Designing an antibody against an HK97 gp10 family phage protein

A cysteine sits at the heart of this site, on a strand flanked by hydrophobic side chains and a charged helix. The target is an HK97 gp10 family phage protein from Nitrososphaerota, and the binder is an antibody Fv. Every structure and binding effect described here comes from computation, not experiment.

Target sequence: MKGLDDELGPLLNKLEKKIKRRRLEKNKRKEMELVPEKGFSEICEKIILPVMVEYKKFLETKEESVLLNCAIEKSQQLVKGITFELKDSNPISNYRARRITFFPRDGRVHIFEEGTLGDAHPIEASYAKNEITEELVRKRLTGLIKEYVDKLLNSLK

Starting design: VH: QVQLLESGGKLVKPGGSLRLSCAASGFTFGNRDMIWIRQAPGKGLEWISYINGDGSETIYADSLMGRFTISRDNAKNSLYLQMNSLRTEDTAVYYCARESGTSSDRWITINLGLHWGQGTLVTVSS VL: DIVMTQSPLSLPVTPGEPASISCRSSQSLLVNNVFNAFEWYLQKPGQSPQLLIYLATYRDSGVPDRFSGSGSGTDFTLKISRVEAEDAGVYYCMQDLEHPYTFGGGTKVEIK

Backbone model:
């Protein structure tokens, strides 16, 4: 074992560092594209968050890992985005994560649904603020879960 | 089912050392920030230490004066607290607790409360 | 550190009567007008704390609807509409806005 570590250890450490850097650069790029707008925090508080909390609590009874996060602008006390992320419980296979982000842009609410590491088929949509309803959020989260489950089921074949 | 099970609490003499373990199951351990909280007999709850999901950031209560070290091994789904130079005032039940996610500089976890372990009793006495 | 001030410290209650517990934080716990980083826990004798209310107003699963949380910013209240014997224990408020997470001093609810 010592001989293998001497020979392969430095190379594997280099690979690990490169993977970590790529993930950090991707995350920074997405966060830097978000800008706060008035009215979005209220939509999050009253409509989006309650549904996301309900779905997270339900999924955790099924032992599915769910992350809820918000992007903030501290100087303005405004939210730049809110995200719901399903992740495979196996940390090595985080490529099977799926997330949906609601964020404001140009007076509208945008939705971006993606898989890990630049899913080849992301889903994008834009709605007027009054079109963001509990029903819409439920449909989008249910769709997210179905797509996540479908990908996992296909990976087990 | 989410479970956190602490172990390693026992009677130790002042100046001694002890390592606590917290075994996690039923969730993706590496996605969650973890904390240690203690409760002295008949007293309130005191936050001790924090470690983020990948172990790259740790924070300690000032009252510990550098005597305790938090660590994690995500491959073993385990959290640890190394306690050195123990004092009688360190006598407490020690809980590990799971936060509901992990944060970054620009993304704040929306925490839905802590999930607590069962606790392990550490007694520091002559 | 954020100071959490809880009152009363002791609350003897007759079964079937209401109870109210107050918690005040030294700074606002409201995150960007979306949620309050604030929870209520009950610690029954010999047990670890158990979550009752998260985000100031959401009941955890299995918590009876006689428990309700209210408030925002710096002032928070836990109400029990009709206290039952199983509600005895020490109630703690907690902020999770920033580390270190801090707790109120506790309110001991005793059934008389």
């Amino acid at each position: 074992m010592k001989g293998l570590d001497d020979e392969l250890g430095p190379l594997l450490n280099k690979l690990e560092k490169k993977i970590k850097r790529r993930r950090l650069e991707k995350n920074k790029r997405k966060e830097m594209e978000l800008v706060p707008e008035k009215g979005f925090s209220e939509i999050c508080e009253k409509i989006i968050l309650p549904v996301m909390v309900e779905y997270k609590k339900f999924l955790e009874t099924k032992e599915e890992s769910v992350l809820l996060n918000c992007a903030i602008e501290k100087s303005q006390q405004l939210v730049k985005g809110i995200t719901f992320e399903l992740k495979d419980s196996n940390p090595i296979s985080n490529y099977r994560a799926r997330r949906i982000t609601f964020f404001p842009r140009d007076g509208r609410v945008h939705i971006f649904e993606e898989g890990t590491l630049g899913d080849a088929h992301p889903i994008e949509a834009s709605y007027a603020k009054n079109e963001i309803t509990e029903e819409l959020v439920r449909k989008r989260l249910t769709g997210l879960i179905k797509e996540y489950v479908d990908k996992l089921l296909n990976s087990l074949k | 089912q989410v479970q956190l099970l602490e172990s390693g609490g026992k009677l130790v003499k002042p100046g001694g050392s002890l390592r606590l373990s917290c075994a996690a199951s039923g969730f993706t351990f590496g996605n969650r920030d973890m904390i240690w909280i203690r409760q002295a007999p008949g007293k309130g709850l005191e936050w001790i230490s924090y470690i983020n999901g990948d172990g790259s950031e740790t924070i300690y209560a000032d009252s510990l004066m550098g005597r305790f070290t938090i660590s994690r091994d995500n491959a073993k789904n385990s959290l640890y607290l190394q306690m050195n130079s123990l004092r009688t005032e360190d006598t407490a039940v020690y809980y590990c607790a799971r936060e509901s996610g992990t944060s970054s500089d620009r993304w704040i976890t929306i925490n839905l409360g802590l999930h607590w372990g069962q606790g392990t009793l550490v007694t520091v006495s002559s | 550190d954020i100071v959490m001030t809880q009152s009363p410290l002791s609350l003897p209650v007759t079964p079937g009567e209401p109870a109210s517990i107050s918690c005040r934080s030294s700074q606002s716990l409201l995150v960007n007008n979306v949620f309050n980083a604030f929870e209520w826990y009950l610690q029954k004798p010999g047990q670890s704390p158990q979550l009752l209310i998260y985000l100031a107003t959401y009941r955890d699963s299995g918590v009876p609807d006689r428990f309700s949380g209210s408030g925002s910013g710096t002032d928070f209240t836990l109400k029990i509409s009709r206290v039952e014997a199983e509600d005895a224990g020490v109630y703690y408020c907690m902020q999770d806005l920033e580390h270190p997470y801090t707790f109120g001093g506790g309110t001991k609810v005793e059934i008389k």

Numbering runs sequentially along each chain. Antibody residues are marked heavy-chain or light-chain, and all others belong to the target. Each variant is built on and compared with the working design, the best so far.

1. Is binding up, down or flat after heavy-chain Ser100→Leu? Sharply down, by prediction. In CDR-H3, a backbone hydrogen bond to target Lys56 gives way to simple packing, and nearby contacts with Asn69 and Cys70 are lost. The bulkier leucine may push the loop out of place.

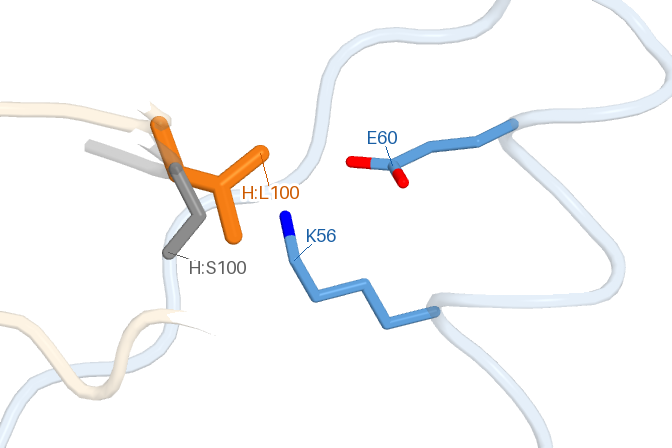
Heavy-chain Ser100→Leu near target Lys56 and Glu60, with the old side chain gray, the new one orange and target residues blue. Here and below, any dashes link polar atoms that lie close in one sampled model; the text follows the consensus of the predictions, so the two can differ.

2. With heavy-chain Ser100→Trp/Trp107→Arg, does the binder become less sticky? Yes, it is predicted to be far less sticky. The original CDR-H3 tryptophan covers target Leu34, Asn69, Cys70, Ala71, Gly81, Ile82 and Thr83, a surface that seems ill suited to arginine. No reliable pose emerges, and either mutation could be responsible.

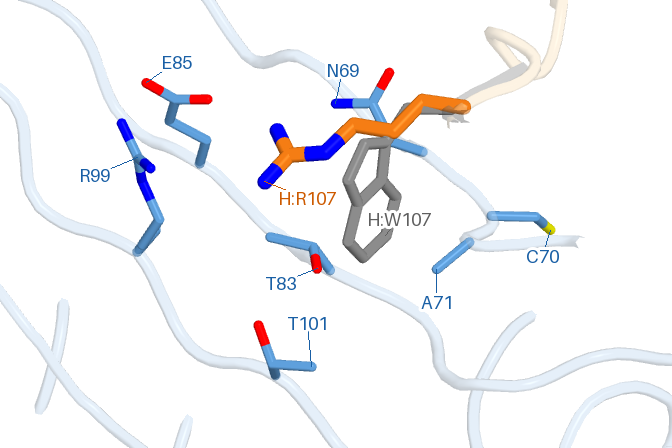
Heavy-chain Trp107→Arg near target Asn69, Cys70, Ala71 and Thr83.

3. Would you rate heavy-chain Asp105→Thr positive, negative or null for affinity? Null, the prediction says. Neither side chain at this CDR-H3 position keeps steady contact with the target, which probably explains why the charge matters so little.

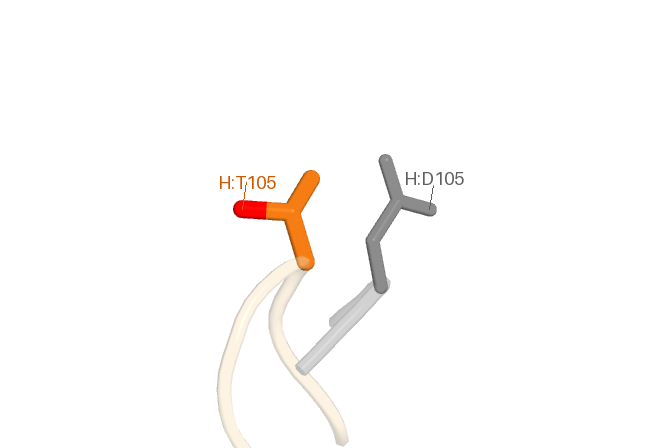
Heavy-chain Asp105→Thr, with no target residue close enough to draw.

4. Up, down or flat: binding after light-chain Tyr54→Arg/Tyr58→Gly? Steeply down, as modelled. Framework Tyr54 of the light chain lies against target Val53 and Lys57, and its CDR-L2 neighbour Tyr58 against Pro50 and Val53. The variant cannot be placed with confidence. Removing both rings and adding positive charge near a lysine are plausible causes that this pair cannot separate.

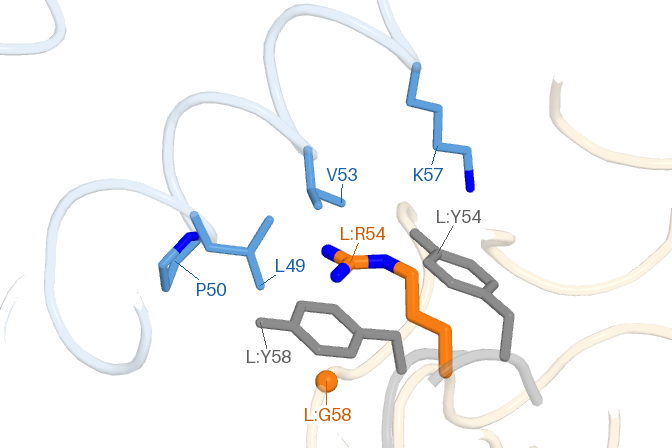
Light-chain Tyr54→Arg/Tyr58→Gly beside target Leu49, Pro50, Val53 and Lys57.

5. Can you tell whether heavy-chain Asn31→Met makes the binder less sticky? It should stay about equally sticky, by computation. This CDR-H1 position trades a hydrogen bond to target Ser65 for packing on Ser65 and Lys87, while heavy-chain Arg106 approaches the like-charged Lys80. Gains and losses may cancel.

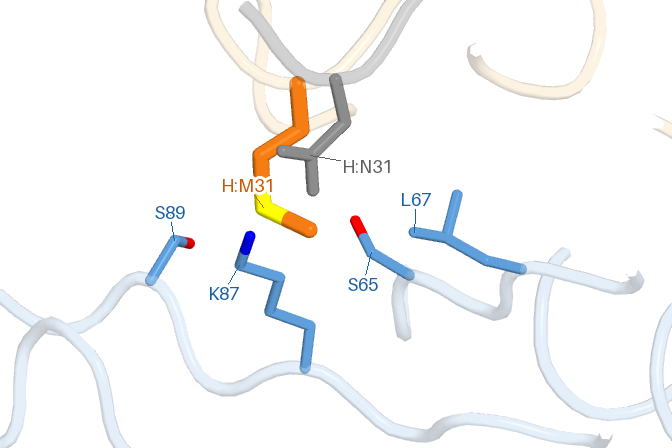
Heavy-chain Asn31→Met near target Ser65, Leu67, Lys87 and Ser89.

6. How does light-chain Val34→Phe rate for affinity: positive, negative or null? Positive, in the prediction. The CDR-L1 valine touches target Ser41, Cys44, Glu45 and Val79. Phenylalanine gives up Ser41 but reaches Leu49, Cys70 and Ile82, apparently filling a hydrophobic pocket between helix and strands. This becomes the working design.

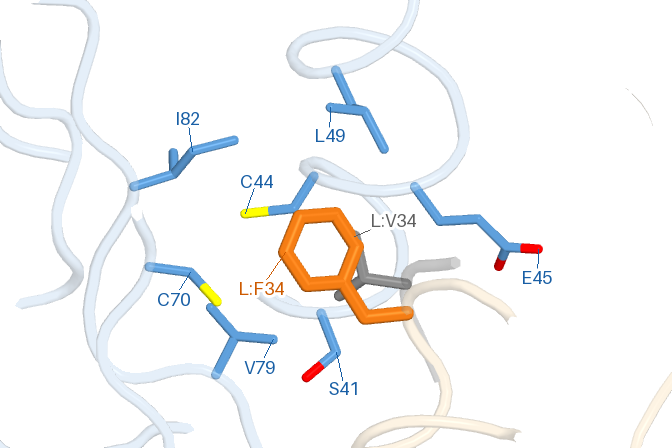
Light-chain Val34→Phe among target Cys44, Leu49, Cys70, Val79 and Ile82.

7. Does binding go up, go down or stay flat with heavy-chain Trp107→Tyr/light-chain Asn32→Asp? Down, as computed. Tyrosine keeps only target Asn69 and Ala71 from the tryptophan's broad footprint. In CDR-L1, aspartate loses Ile72, Glu73 and Gln77 and shifts toward Val79. Reduced burial is a reasonable explanation, although neither mutation is tested alone.

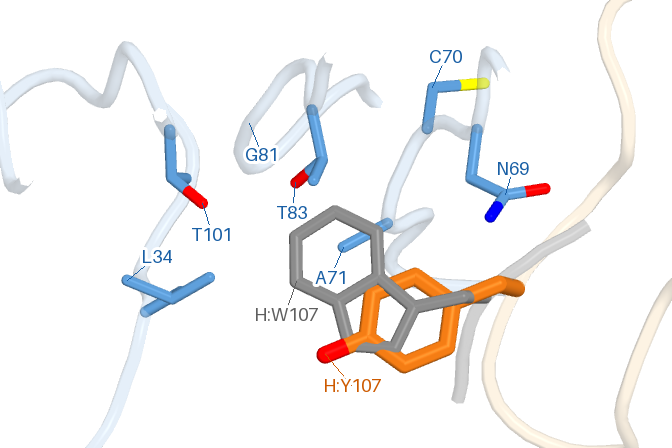
Heavy-chain Trp107→Tyr near target Leu34, Asn69, Ala71 and Thr83.

8. Does heavy-chain Asp105→Thr make the present working design less sticky? No, predicted stickiness is about the same. With light-chain Phe34 in place, this position still has no lasting contact with the target.

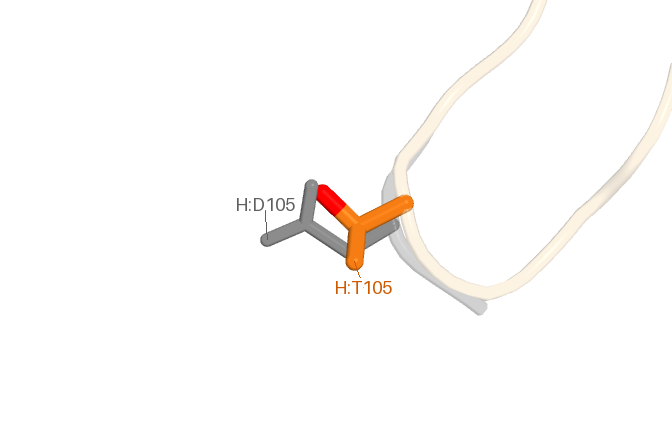
Heavy-chain Asp105→Thr, with no target residue within drawing range.

9. Is heavy-chain Arg32→Tyr positive, negative or null for affinity? The model says positive. The CDR-H1 arginine forms a salt bridge with target Glu60 but sits close to positively charged Lys56. Tyrosine hydrogen-bonds to Glu60 and rests on Ser65, while heavy-chain Arg98 takes over the salt bridge. The likely benefit is keeping an ion pair while shedding the repulsion. The working design adopts this mutation.

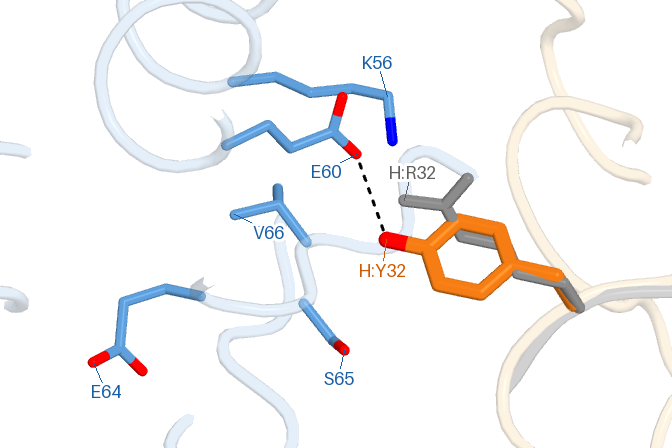
Heavy-chain Arg32→Tyr near target Lys56, Glu60 and Ser65.

10. Up, down or flat: what does light-chain Tyr54→Lys do to binding? Predicted binding goes far down. Lysine only grazes target Val53 and Lys57, where the ring packed, and light-chain Ser61 now meets Lys57. A flexible, positive side chain seems a poor substitute here, which also fits the earlier arginine variant.

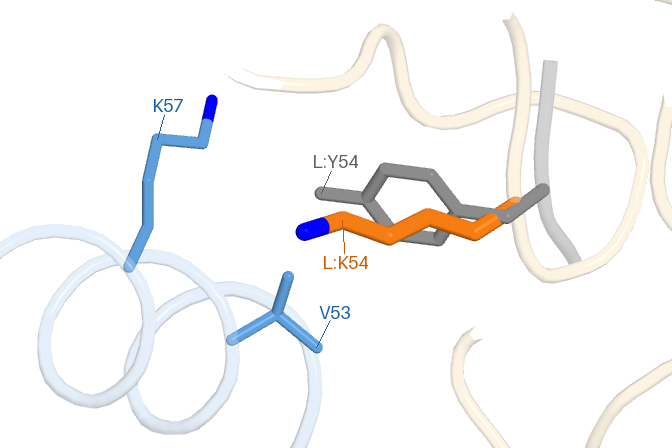
Light-chain Tyr54→Lys beside target Val53 and Lys57.

11. Is the binder less sticky with heavy-chain Thr109→Tyr/light-chain Phe34→Ala? Yes, less sticky by prediction. In CDR-H3, tyrosine swaps threonine's hydrogen bonds to target Asn69 for packing on Leu67. Alanine leaves the CDR-L1 pocket nearly empty, and heavy-chain Trp107 loses Leu34, Gly81 and Ile82. Both mutations may contribute.

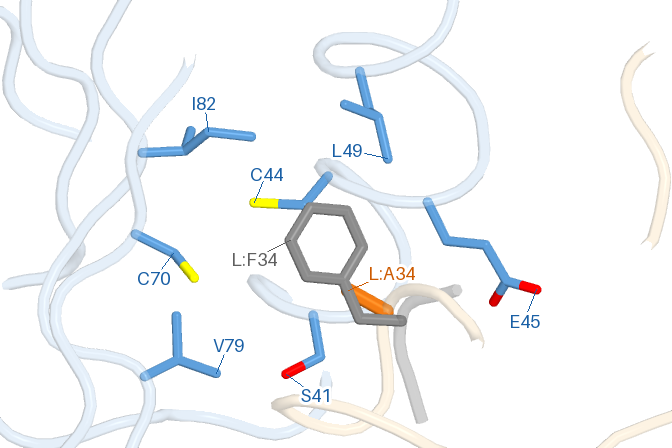
Light-chain Phe34→Ala among target Cys44, Leu49, Cys70, Val79 and Ile82.

12. What rating does heavy-chain Ile108→Tyr earn: positive, negative or null? Null for modelled affinity. Both CDR-H3 residues pair their backbone with target Cys70 and lean on Ile72. Tyrosine loses packing on Cys70 but adds a backbone hydrogen bond to Asn69. With the pairing preserved, the larger side chain seems to be tolerated.

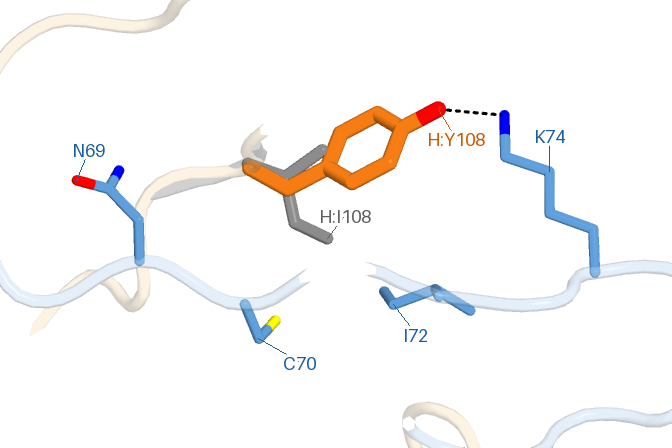
Heavy-chain Ile108→Tyr near target Asn69, Cys70, Ile72 and Lys74.

13. After heavy-chain Ile108→Pro/light-chain Phe35→Trp, is binding up, down or flat? Down by a wide margin, in the model. Proline loses packing on target Cys70 but retains a backbone bond to it and contact with Ile72. The CDR-L1 tryptophan presses on Cys70, which phenylalanine only brushed. These contacts do not explain the drop, though backbone strain or crowding might.

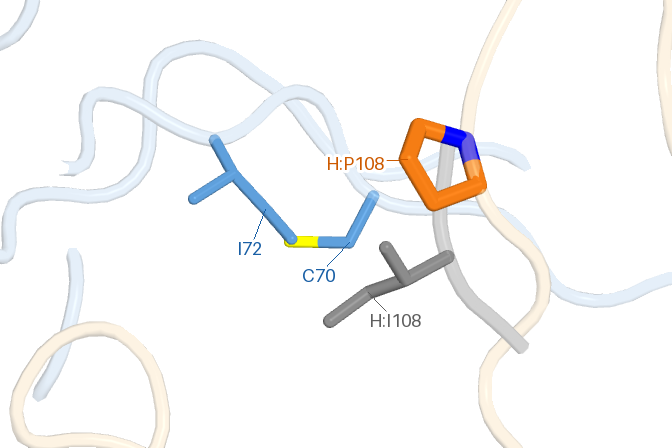
Heavy-chain Ile108→Pro beside target Cys70 and Ile72.

14. Does light-chain Phe34→Val leave the binder less sticky? Yes, it is computed to be less sticky. Valine touches target Ser41, Cys44 and Val79 but falls short of Leu49, Cys70 and Ile82. This reversal supports the inference that the pocket wants a large side chain.

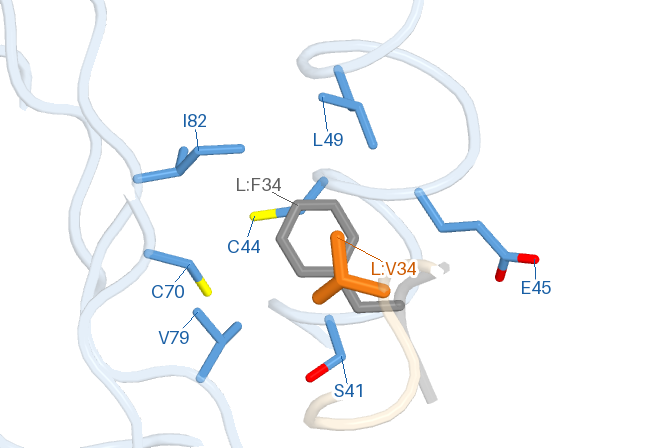
Light-chain Phe34→Val among target Ser41, Cys44, Leu49, Val79 and Ile82.

15. How would you rate heavy-chain Asp105→Thr/light-chain Asn32→Gly for affinity? Positive, by prediction. Threonine still makes no steady contact. Glycine gives up asparagine's contacts with target Ser41, Ile72, Glu73, Gln77 and Leu78 but pairs its backbone with Val79, and light-chain Phe34 picks up Ser41. Since the threonine mutation alone was neutral in earlier designs, glycine is the likelier cause, perhaps by letting CDR-L1 settle closer. Both enter the working design.

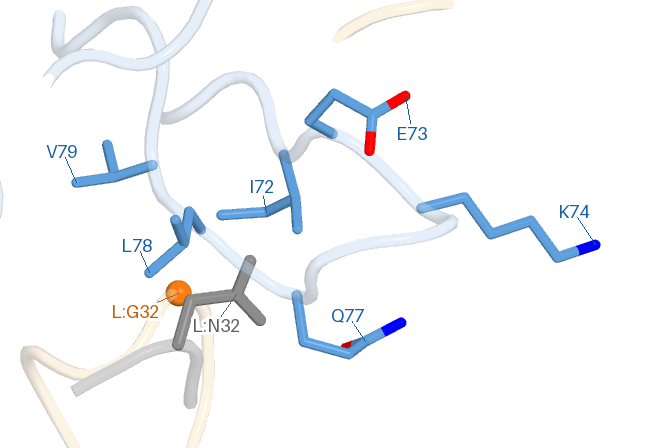
Light-chain Asn32→Gly near target Ile72, Gln77, Leu78 and Val79.

16. Up, down or flat: binding after light-chain Asn33→Gly? Flat, as predicted. This CDR-L1 asparagine only skims target Ser41, Gln77 and Leu78, and glycine likewise skims Ser41, Glu45 and Gln77. There appears to be little to gain or lose.

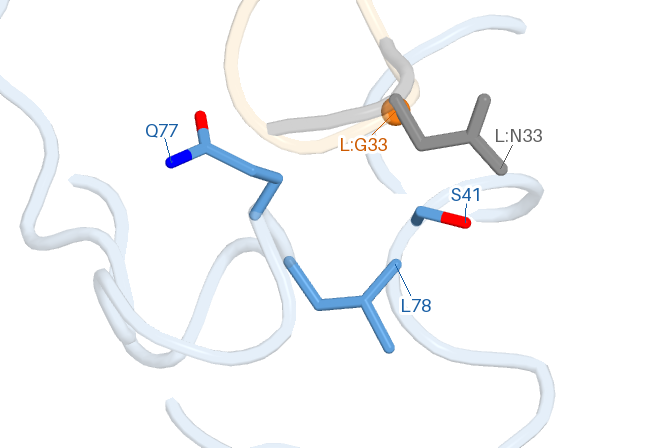
Light-chain Asn33→Gly near target Ser41, Gln77 and Leu78.

17. With heavy-chain Tyr32→His/light-chain Tyr58→Val, does the binder become less sticky? No, it is about equally sticky in the model. Histidine has only faint contact with target Glu60 and Ser65, and valine lets go of Pro50 and Val53. Heavy-chain Ile108 gains a backbone hydrogen bond to Asn69, and light-chain Phe35 packs on Leu49. These gains may compensate, or neither tyrosine may be essential.

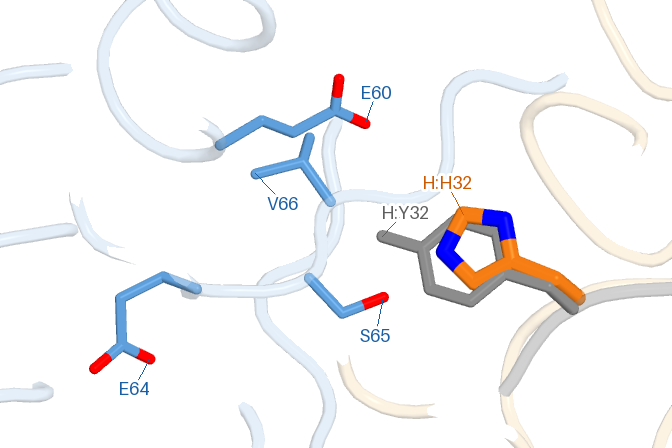
Heavy-chain Tyr32→His near target Glu60, Glu64, Ser65 and Val66.

The best design overall is variant 15, which carries heavy-chain Arg32→Tyr/Asp105→Thr and light-chain Asn32→Gly/Val34→Phe. Its modelled interface is confident, and it is predicted to bind far better than the start.

Final design: VH: QVQLLESGGKLVKPGGSLRLSCAASGFTFGNYDMIWIRQAPGKGLEWISYINGDGSETIYADSLMGRFTISRDNAKNSLYLQMNSLRTEDTAVYYCARESGTSSTRWITINLGLHWGQGTLVTVSS VL: DIVMTQSPLSLPVTPGEPASISCRSSQSLLVGNFFNAFEWYLQKPGQSPQLLIYLATYRDSGVPDRFSGSGSGTDFTLKISRVEAEDAGVYYCMQDLEHPYTFGGGTKVEIK

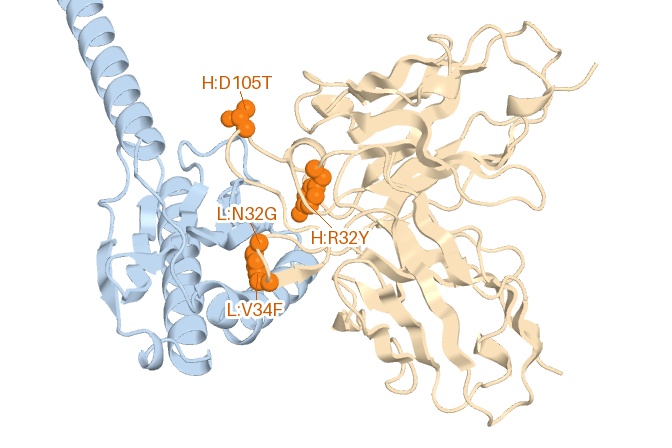
The whole final complex, with the target pale blue, the binder pale orange and side chains that differ from the start shown as orange spheres.

The predictions favor a binder that pairs with the target's strands and fills the hydrophobic surface beside them. Heavy-chain Ile108 and Ile110 bond backbone to backbone with target Cys70 and Leu68, heavy-chain Thr109 hydrogen-bonds to Asn69, and heavy-chain Trp107 spreads its ring over the neighbouring surface. Light-chain position 34 does best with a large aromatic reaching target Leu49, Cys70 and Ile82, and light-chain position 32 appears to suit a glycine that pairs with Val79.

Along the target helix, the predictions favor tyrosine at light-chain 54 against Val53 and Lys57, a small serine at heavy-chain 100, and an uncharged residue at heavy-chain 32, leaving heavy-chain Arg98 to pair with Glu60. Heavy-chain 31 and 105 and light-chain 33 look tolerant, as may light-chain 58. The changes to avoid are bulk at heavy-chain 100, a small residue at light-chain 34, positive charge at heavy-chain 32 or light-chain 54 beside the target's lysines and, less certainly, replacing heavy-chain Trp107 or combining proline at heavy-chain 108 with tryptophan at light-chain 35.